Q: What is the target?

A: It is the TrpR-like protein YerC/YecD from the Terrabacteria group, or possibly one domain of it.

Q: The target sequence is: MYQSRFKDVSIDKLFEAILLLENEEECYRFFEDICTVSELKSLAQRLEVAKMLDQEKTYTDIATETGASTATISRVKKCLNYGADGYRLVLDKLQNINNRGVD

The starting design, a 94-residue minibinder, is: SEYLNFFKNFLEEDEEIVKKALKGEIDEDEQDEKFNEAFNKRYKELKKSLPKEKLKKIADEYVEFLVILFVNFSIETYEKASKEFLKKLLKIVQ

Backbone model:
Amino acid sequence: MYQSRFKDVSIDKLFEAILLLENEEECYRFFEDICTVSELKSLAQRLEVAKMLDQEKTYTDIATETGASTATISRVKKCLNYGADGYRLVLDKLQNINNRGVD
Amino acid sequence: SEYLNFFKNFLEEDEEIVKKALKGEIDEDEQDEKFNEAFNKRYKELKKSLPKEKLKKIADEYVEFLVILFVNFSIETYEKASKEFLKKLLKIVQ
């Protein structure tokens, strides 16, 4: 069972709200209200970095494709290898969706 | 060689960033910006004299160095990791 270092009632409520979102439109609406454009783009960039690291792309290629700094790439890699397995969890789920959609 | 002094100066700049971060003088975003700025400056200089294959290896090793440092952020970790990084860089440029 995963026990977060960040466990907090207000963070629990945030995740409760996120789990109620049902589609891409609802995600855009909610995240546009709670994030700046820069914050949302940063989150999207980190996920793309994680995806490319999982595909074993070079750090130079990742930086070119995503615009991420070496420090950002290093922090994402740290989380992939030593973190809470959150990137791994999501990347595995995304891969399963893609596999089922391929005939 | 000229690469030895270049890489030593490289690491001295990173050490100062580590010291400032540990003292609380800069936050994590500022720390990462400074690492990136310092790296890009040195990468641009190396680009003038090294082929792309070696530049890619240097970038890979720097990312690994930062991963090690971010796992256990301390002067002791910096000192050990930077010595290993320097050895790898010198091998790459030979």
């Amino acid at each position: 069972m995963y026990q977060s270092r960040f466990k907090d009632v207000s963070i629990d409520k945030l995740f409760e709200a996120i789990l109620l979102l049902e589609n891409e439109e609802e995600c855009y609406r909610f995240f546009e209200d709670i994030c700046t454009v820069s914050e949302l783009k940063s989150l999207a960039q980190r996920l793309e970095v994680a995806k490319m690291l999982d595909q074993e792309k070079t750090y130079t290629d990742i930086a070119t494709e995503t615009g991420a700094s070496t420090a950002t790439i290093s922090r994402v890699k740290k989380c992939l290898n030593y973190g809470a397995d959150g990137y791994r969890l999501v990347l595995d789920k995304l891969q399963n969706i893609n596999n089922r959609g391929v005939d | 060689s000229e690469y030895l002094n270049f890489f030593k100066n490289f690491l001295e700049e990173d050490e100062e960033i580590v010291k400032k971060a540990l003292k609380g003088e800069i936050d994590e975003d500022e720390q990462d910006e400074k690492f990136n700025e310092a790296f890009n400056k040195r990468y641009k200089e190396l680009k003038k004299s090294l082929p792309k294959e070696k530049l890619k290896k240097i970038a890979d090793e720097y990312v690994e160095f930062l991963v090690i440092l971010f796992v256990n952020f301390s002067i002791e970790t910096y000192e050990k990791a930077s010595k290993e990084f320097l050895k790898k860089l010198l091998k790459i440029v030979q």

Where do they meet?

A: On a mostly helical patch that includes the target's Tyr59 and the stretch from Ser69 to Tyr82. The binder's second helix faces target Ser69, Thr70, Ala71 and Arg75, and its third runs across target Ser74, Lys77, Lys78 and Tyr82. All structures and binding outcomes here are predicted, not measured.

Q: Does the binder attach better after F39V and V67A?

A: No, it is predicted to attach about as before. Val39 keeps the contact with target Thr70. Ala67 still touches target Lys77 and Lys78 but lets go of Ser74 and Tyr82, while binder Asn36 gains hydrogen bonds to target Ser69 and the Ala71 backbone, which may compensate. The starting design remains the incumbent, the best so far, on which each round builds.

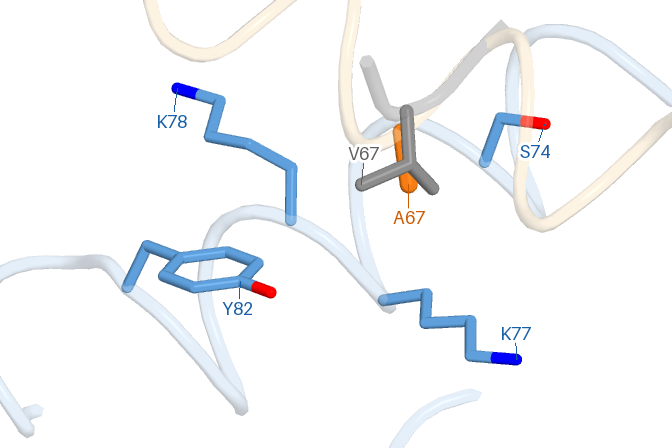
V67A beside target Ser74, Lys77, Lys78 and Tyr82, with the old side chain gray, the new one orange and target residues blue. Here and below, any dashes link polar atoms that lie close in one sampled model; a bond that most other predictions lack is treated as absent in the text.

Q: Do E28D, Q31D, D32S and F70N improve affinity?

A: No, predicted affinity drops sharply, and the variant cannot be placed reliably. In the incumbent, Glu28 and Asp32 form salt bridges with target Arg75, and Phe70 lies against target Ser74 and Arg75. Disturbing both charge pairing and packing around that arginine is a plausible cause, though no single mutation can be blamed.

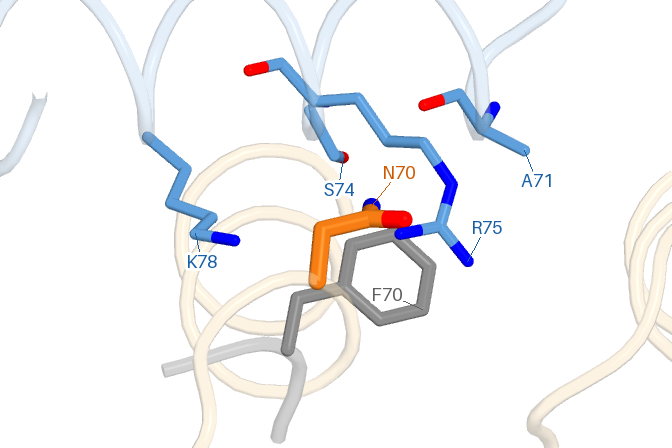
F70N overlaid on the incumbent's pose, near target Ser74 and Arg75.

Q: Is the set N36F, D60E, Y62K and E64V beneficial, detrimental or neutral?

A: Strongly detrimental in the prediction, with no trustworthy arrangement to inspect. The incumbent's Asn36 touches target Ser69, its Tyr62 rests on target Thr70, and its Glu64 pairs with target Lys77. Added bulk beside the serine, a lost ring and a lost salt bridge could all contribute.

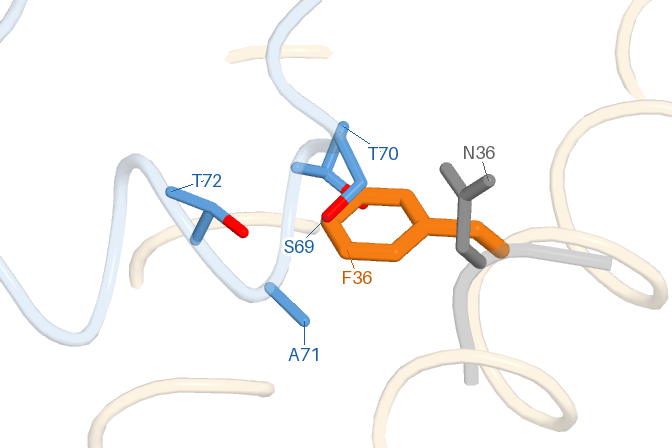
N36F overlaid on the incumbent's pose, near target Ser69, Thr70 and Ala71.

Q: Should the combination N36Q, F39L, Y43L and Y62F be avoided?

A: Yes, computed binding falls steeply, and the binder's position becomes uncertain. The original side chains meet target Ser69 and Thr70 and graze Thr60. The substitutions are fairly mild, but together they may spoil the fit there.

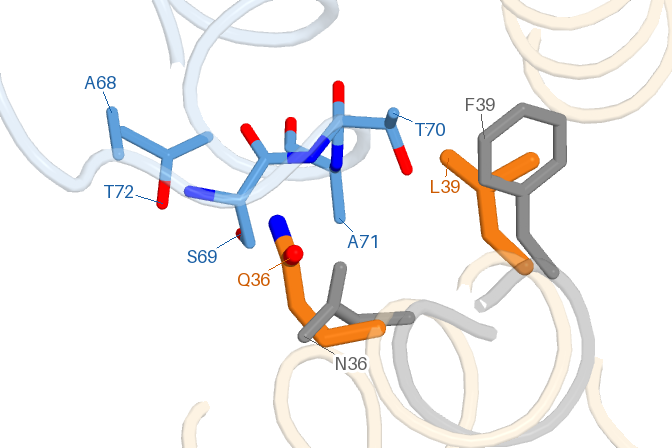
N36Q and F39L overlaid on the incumbent's pose, near target Ser69, Thr70 and Ala71.

Q: Is the variant with Y43I and K56R worth pursuing?

A: Not for binding, which is predicted to be essentially unchanged. Binder position 43 loses its faint touch on target Thr60, while the longer Arg56 settles against that threonine. Extra packing appears on target Tyr59 and Ala71 without evident benefit, and neither mutation is kept.

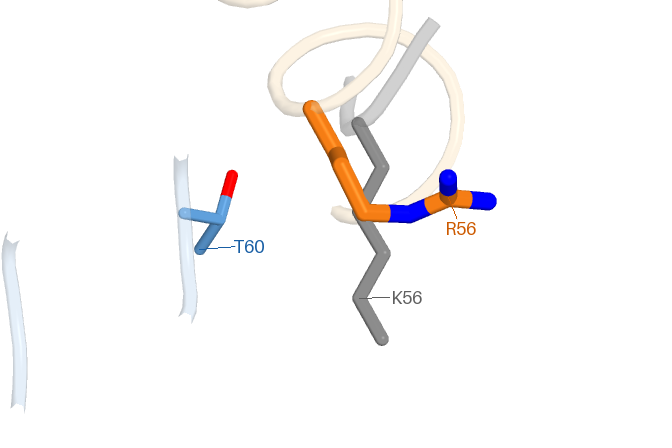
K56R beside target Thr60.

Q: Does the binder attach better with Q31D, D60M, V63Q and V67D?

A: No, it is expected to attach far less well, and no dependable complex emerges. The incumbent's Val63 covers target Tyr59 and Ser74, and its Val67 sits among target Ser74, Lys77, Lys78 and Tyr82. Burying polar groups there is probably costly, although the other mutations may contribute.

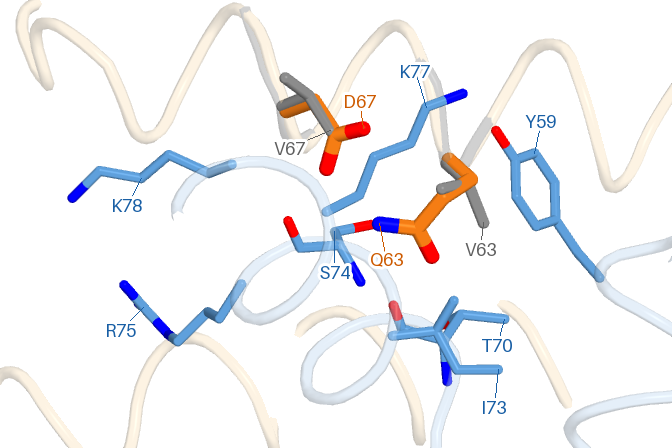
V67D and V63Q overlaid on the incumbent's pose, near target Tyr59, Ser74, Lys77 and Lys78.

Q: Does D32E alone improve affinity?

A: No, modelled affinity drops. Binder Asp32 nestles against target Ala71 and forms a salt bridge with Arg75. Glutamate keeps the charge but is one carbon longer, so reach seems to matter. Its own contacts are too uncertain to describe.

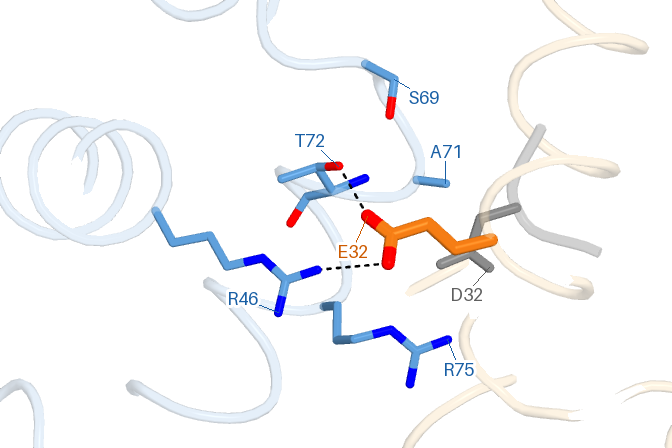
D32E with target Arg46, Ala71 and Arg75.

Q: Which label fits E28Q, Y62L, V63D and F70Y together?

A: Detrimental, by a wide predicted margin, with no settled placement. The binder loses a charge that pairs with target Arg75 and a ring that touches Thr70. It also puts an acid and a hydroxyl on previously nonpolar side chains beside target Ser74. Any of these could hurt.

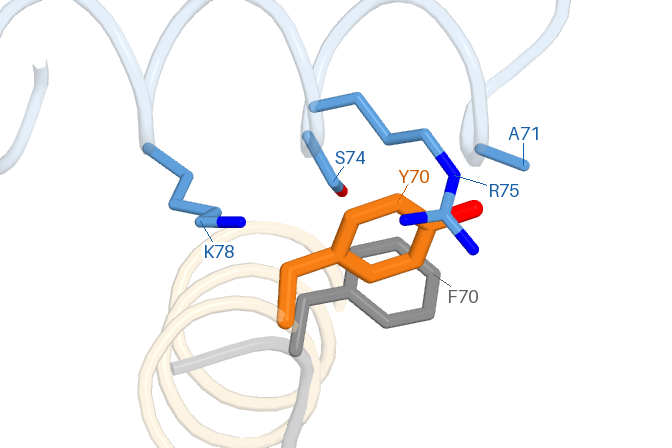
F70Y overlaid on the incumbent's pose, near target Ser74, Arg75 and Lys78.

Q: Should E64D be avoided?

A: No, it boosts predicted binding. Asp64 keeps the salt bridge to target Lys77 without leaning on that side chain, and binder Val63 now reaches target Ile73. The shorter acid may let the helix seat more closely. This variant becomes the incumbent.

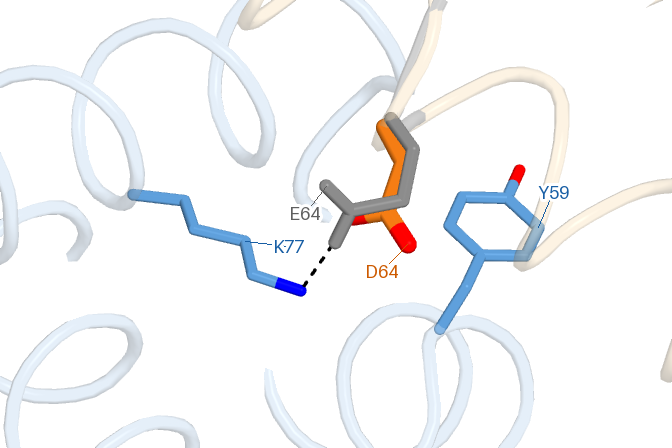
E64D with target Tyr59 and Lys77.

Q: Is adding N36D and A59G worth pursuing?

A: Yes, it is predicted to bind better. In the incumbent, Asn36 hydrogen-bonds to target Ser69, Thr70 and the Ala71 backbone. Asp36 instead engages the side chain and backbone of target Thr70, and a carboxylate suits such hydroxyl and amide donors. Gly59 largely withdraws from target Tyr59, while binder Tyr43 gains a hydrogen bond to target Thr60. The credit cannot be divided, and both mutations carry forward.

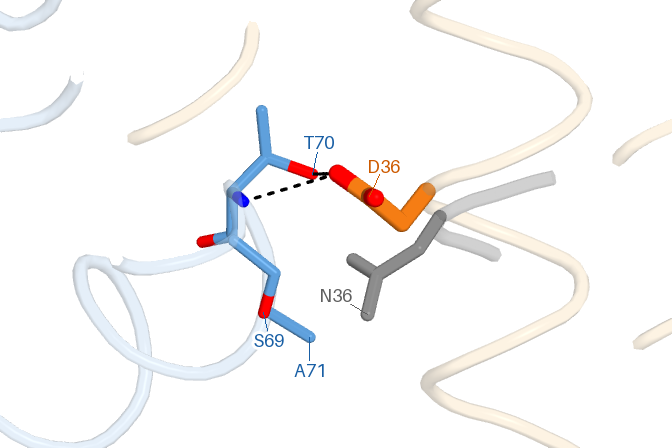
N36D with target Ser69, Thr70 and Ala71.

Q: Does the binder attach better after E15R, Y43W, I68T and L69I?

A: Yes, it attaches better in the prediction, and all four join the incumbent. Only position 43 has steady contact: tryptophan stays against target Tyr59 but gives up the hydrogen bond to Thr60. Its broader ring may help, but the contacts do not establish the cause.

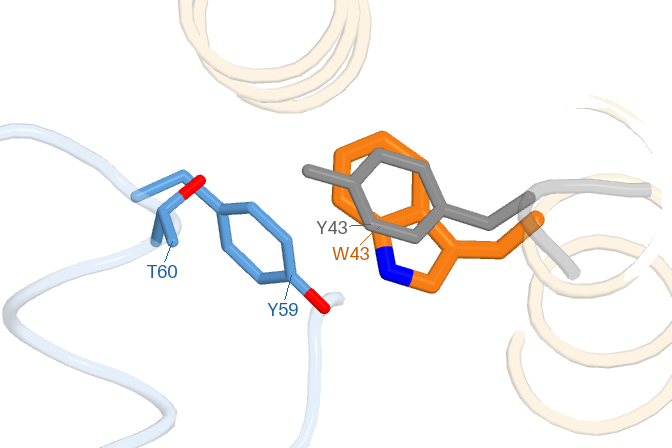
Y43W with target Tyr59 and Thr60.

Q: Does R42F improve affinity?

A: No, computed affinity is steady, so the incumbent stands. Neither side chain makes lasting contact with the target. Binder Asp36 loses its bond to the target's Thr70 backbone at no apparent cost.

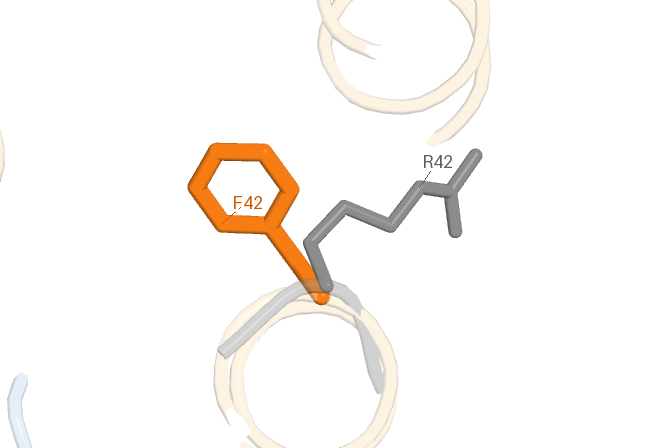
R42F, with no target residue near enough to draw.

Q: Is Y62F beneficial, detrimental or neutral?

A: Neutral, as modelled, and it is not kept. Either ring rests on target Thr70, so the hydroxyl looks dispensable, although a backbone hydrogen bond between binder Phe70 and target Lys78 disappears. This suggests Y62F alone does not explain the loss in the earlier round containing it.

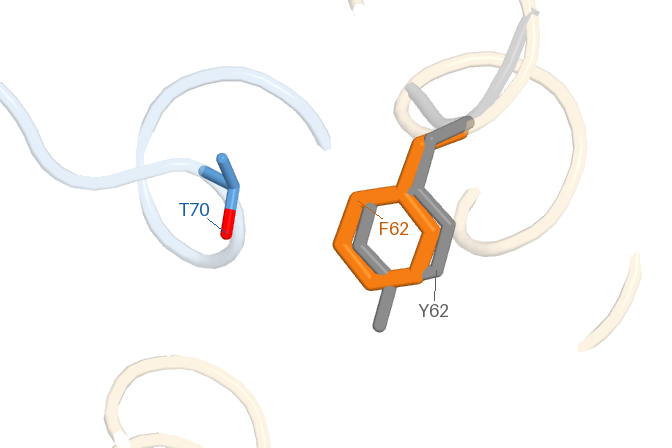
Y62F beside target Thr70.

Q: Should D36N with V67E be avoided?

A: Yes, predicted binding drops. In this incumbent, Asp36 hydrogen-bonds to target Ser69, Thr70 and Ala71, whereas Asn36 merely touches the serine. Glu67 gains a hydrogen bond to target Asn81 but leaves Ser74 and Tyr82, and forms no salt bridge with the neighbouring lysines. The backbone bond from binder Phe70 to target Lys78 also goes. Either mutation could be responsible.

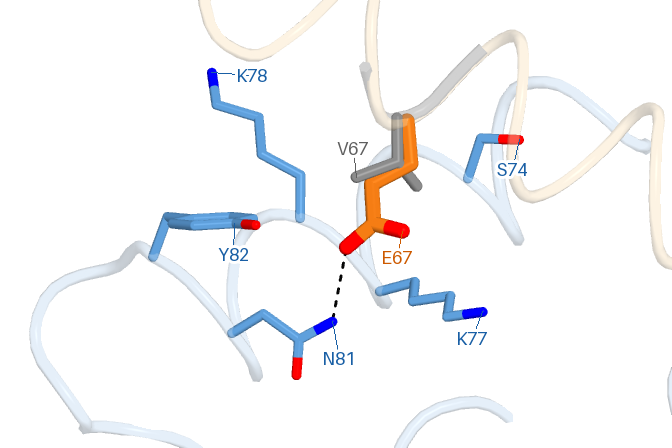
V67E with target Ser74, Lys77, Lys78, Asn81 and Tyr82.

Q: Is the G59I variant worth pursuing?

A: Not for binding, which is expected to stay about level. Ile59 presses on target Tyr59, which glycine only brushes, and binder Asp60 and Asp64 also gain contacts there. However, binder Phe39 leaves that tyrosine, and Asp36 loses some contact with target Ser69 and Thr70. The changes may cancel, and glycine stays.

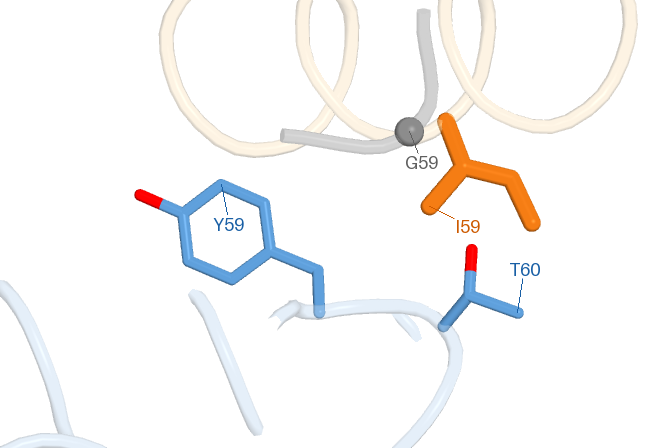
G59I with target Tyr59 and Thr60.

Q: Does D32F improve affinity?

A: No, predicted affinity falls greatly. The ring still lies against target Ala71 and Arg75 but cannot form the salt bridge. Binder Asp29 pairs with that arginine instead, while Glu28 loses its packing there and Asp36 loses its bond to the target's Thr70 backbone. Taken with D32E, this suggests position 32 needs both negative charge and short reach.

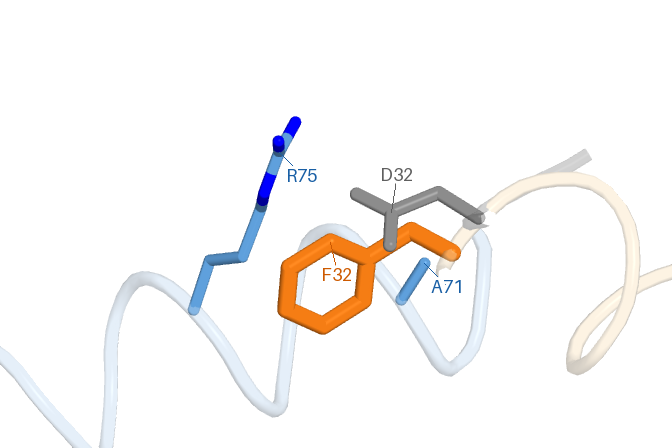
D32F with target Ala71 and Arg75.

Q: Which label fits Y62H with N72D?

A: Detrimental, and heavily so in the prediction, which gives no reliable docking. Binder Tyr62 rests on target Thr70, while binder Asn72 lies in a loop without steady target contact. The smaller, more polar histidine may pack poorly, but an effect of the loop mutation cannot be excluded.

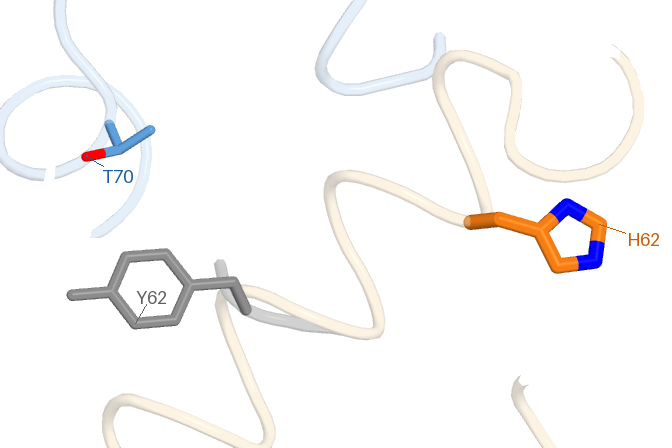
Y62H overlaid on the incumbent's pose, beside target Thr70.

Q: Which design is best overall?

A: The one carrying E15R, N36D, Y43W, A59G, E64D, I68T and L69I. It is predicted to bind far better than the start, with a confidently modelled interface.

Its sequence is: SEYLNFFKNFLEEDREIVKKALKGEIDEDEQDEKFDEAFNKRWKELKKSLPKEKLKKIGDEYVDFLVTIFVNFSIETYEKASKEFLKKLLKIVQ

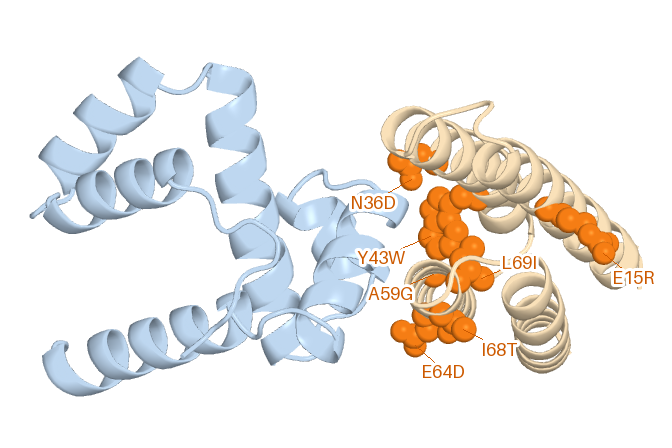
The final complex, with the target pale blue, the binder pale orange and side chains that differ from the start as orange spheres.

Q: What does this target want from a binder?

A: The predictions favor well-placed acids around a nonpolar centre. Binder Glu28 and Asp32 pair with target Arg75, and binder Asp64 with target Lys77. At both 32 and 64, single mutations favor aspartate over glutamate. Binder Asp36 appears to suit target Ser69 to Ala71, though it is never varied alone.

In the centre, the favored design lays Val63, Leu66, Val67, Phe70 and Val71 along the target helix from Ile73 to Tyr82. Its Phe39, Trp43 and Tyr62 cover target Tyr59 and Thr70, and phenylalanine serves about equally at 62. Binder positions 42 and 59 seem tolerant, as do 39 and 67 toward smaller nonpolar side chains.

The predictions argue against lengthening binder Asp32 or trading its charge for a ring. Less certainly, because those mutations come in groups, they also disfavor polar or charged replacements at binder positions 62, 63, 67 and 70, even where the target's lysines lie close by.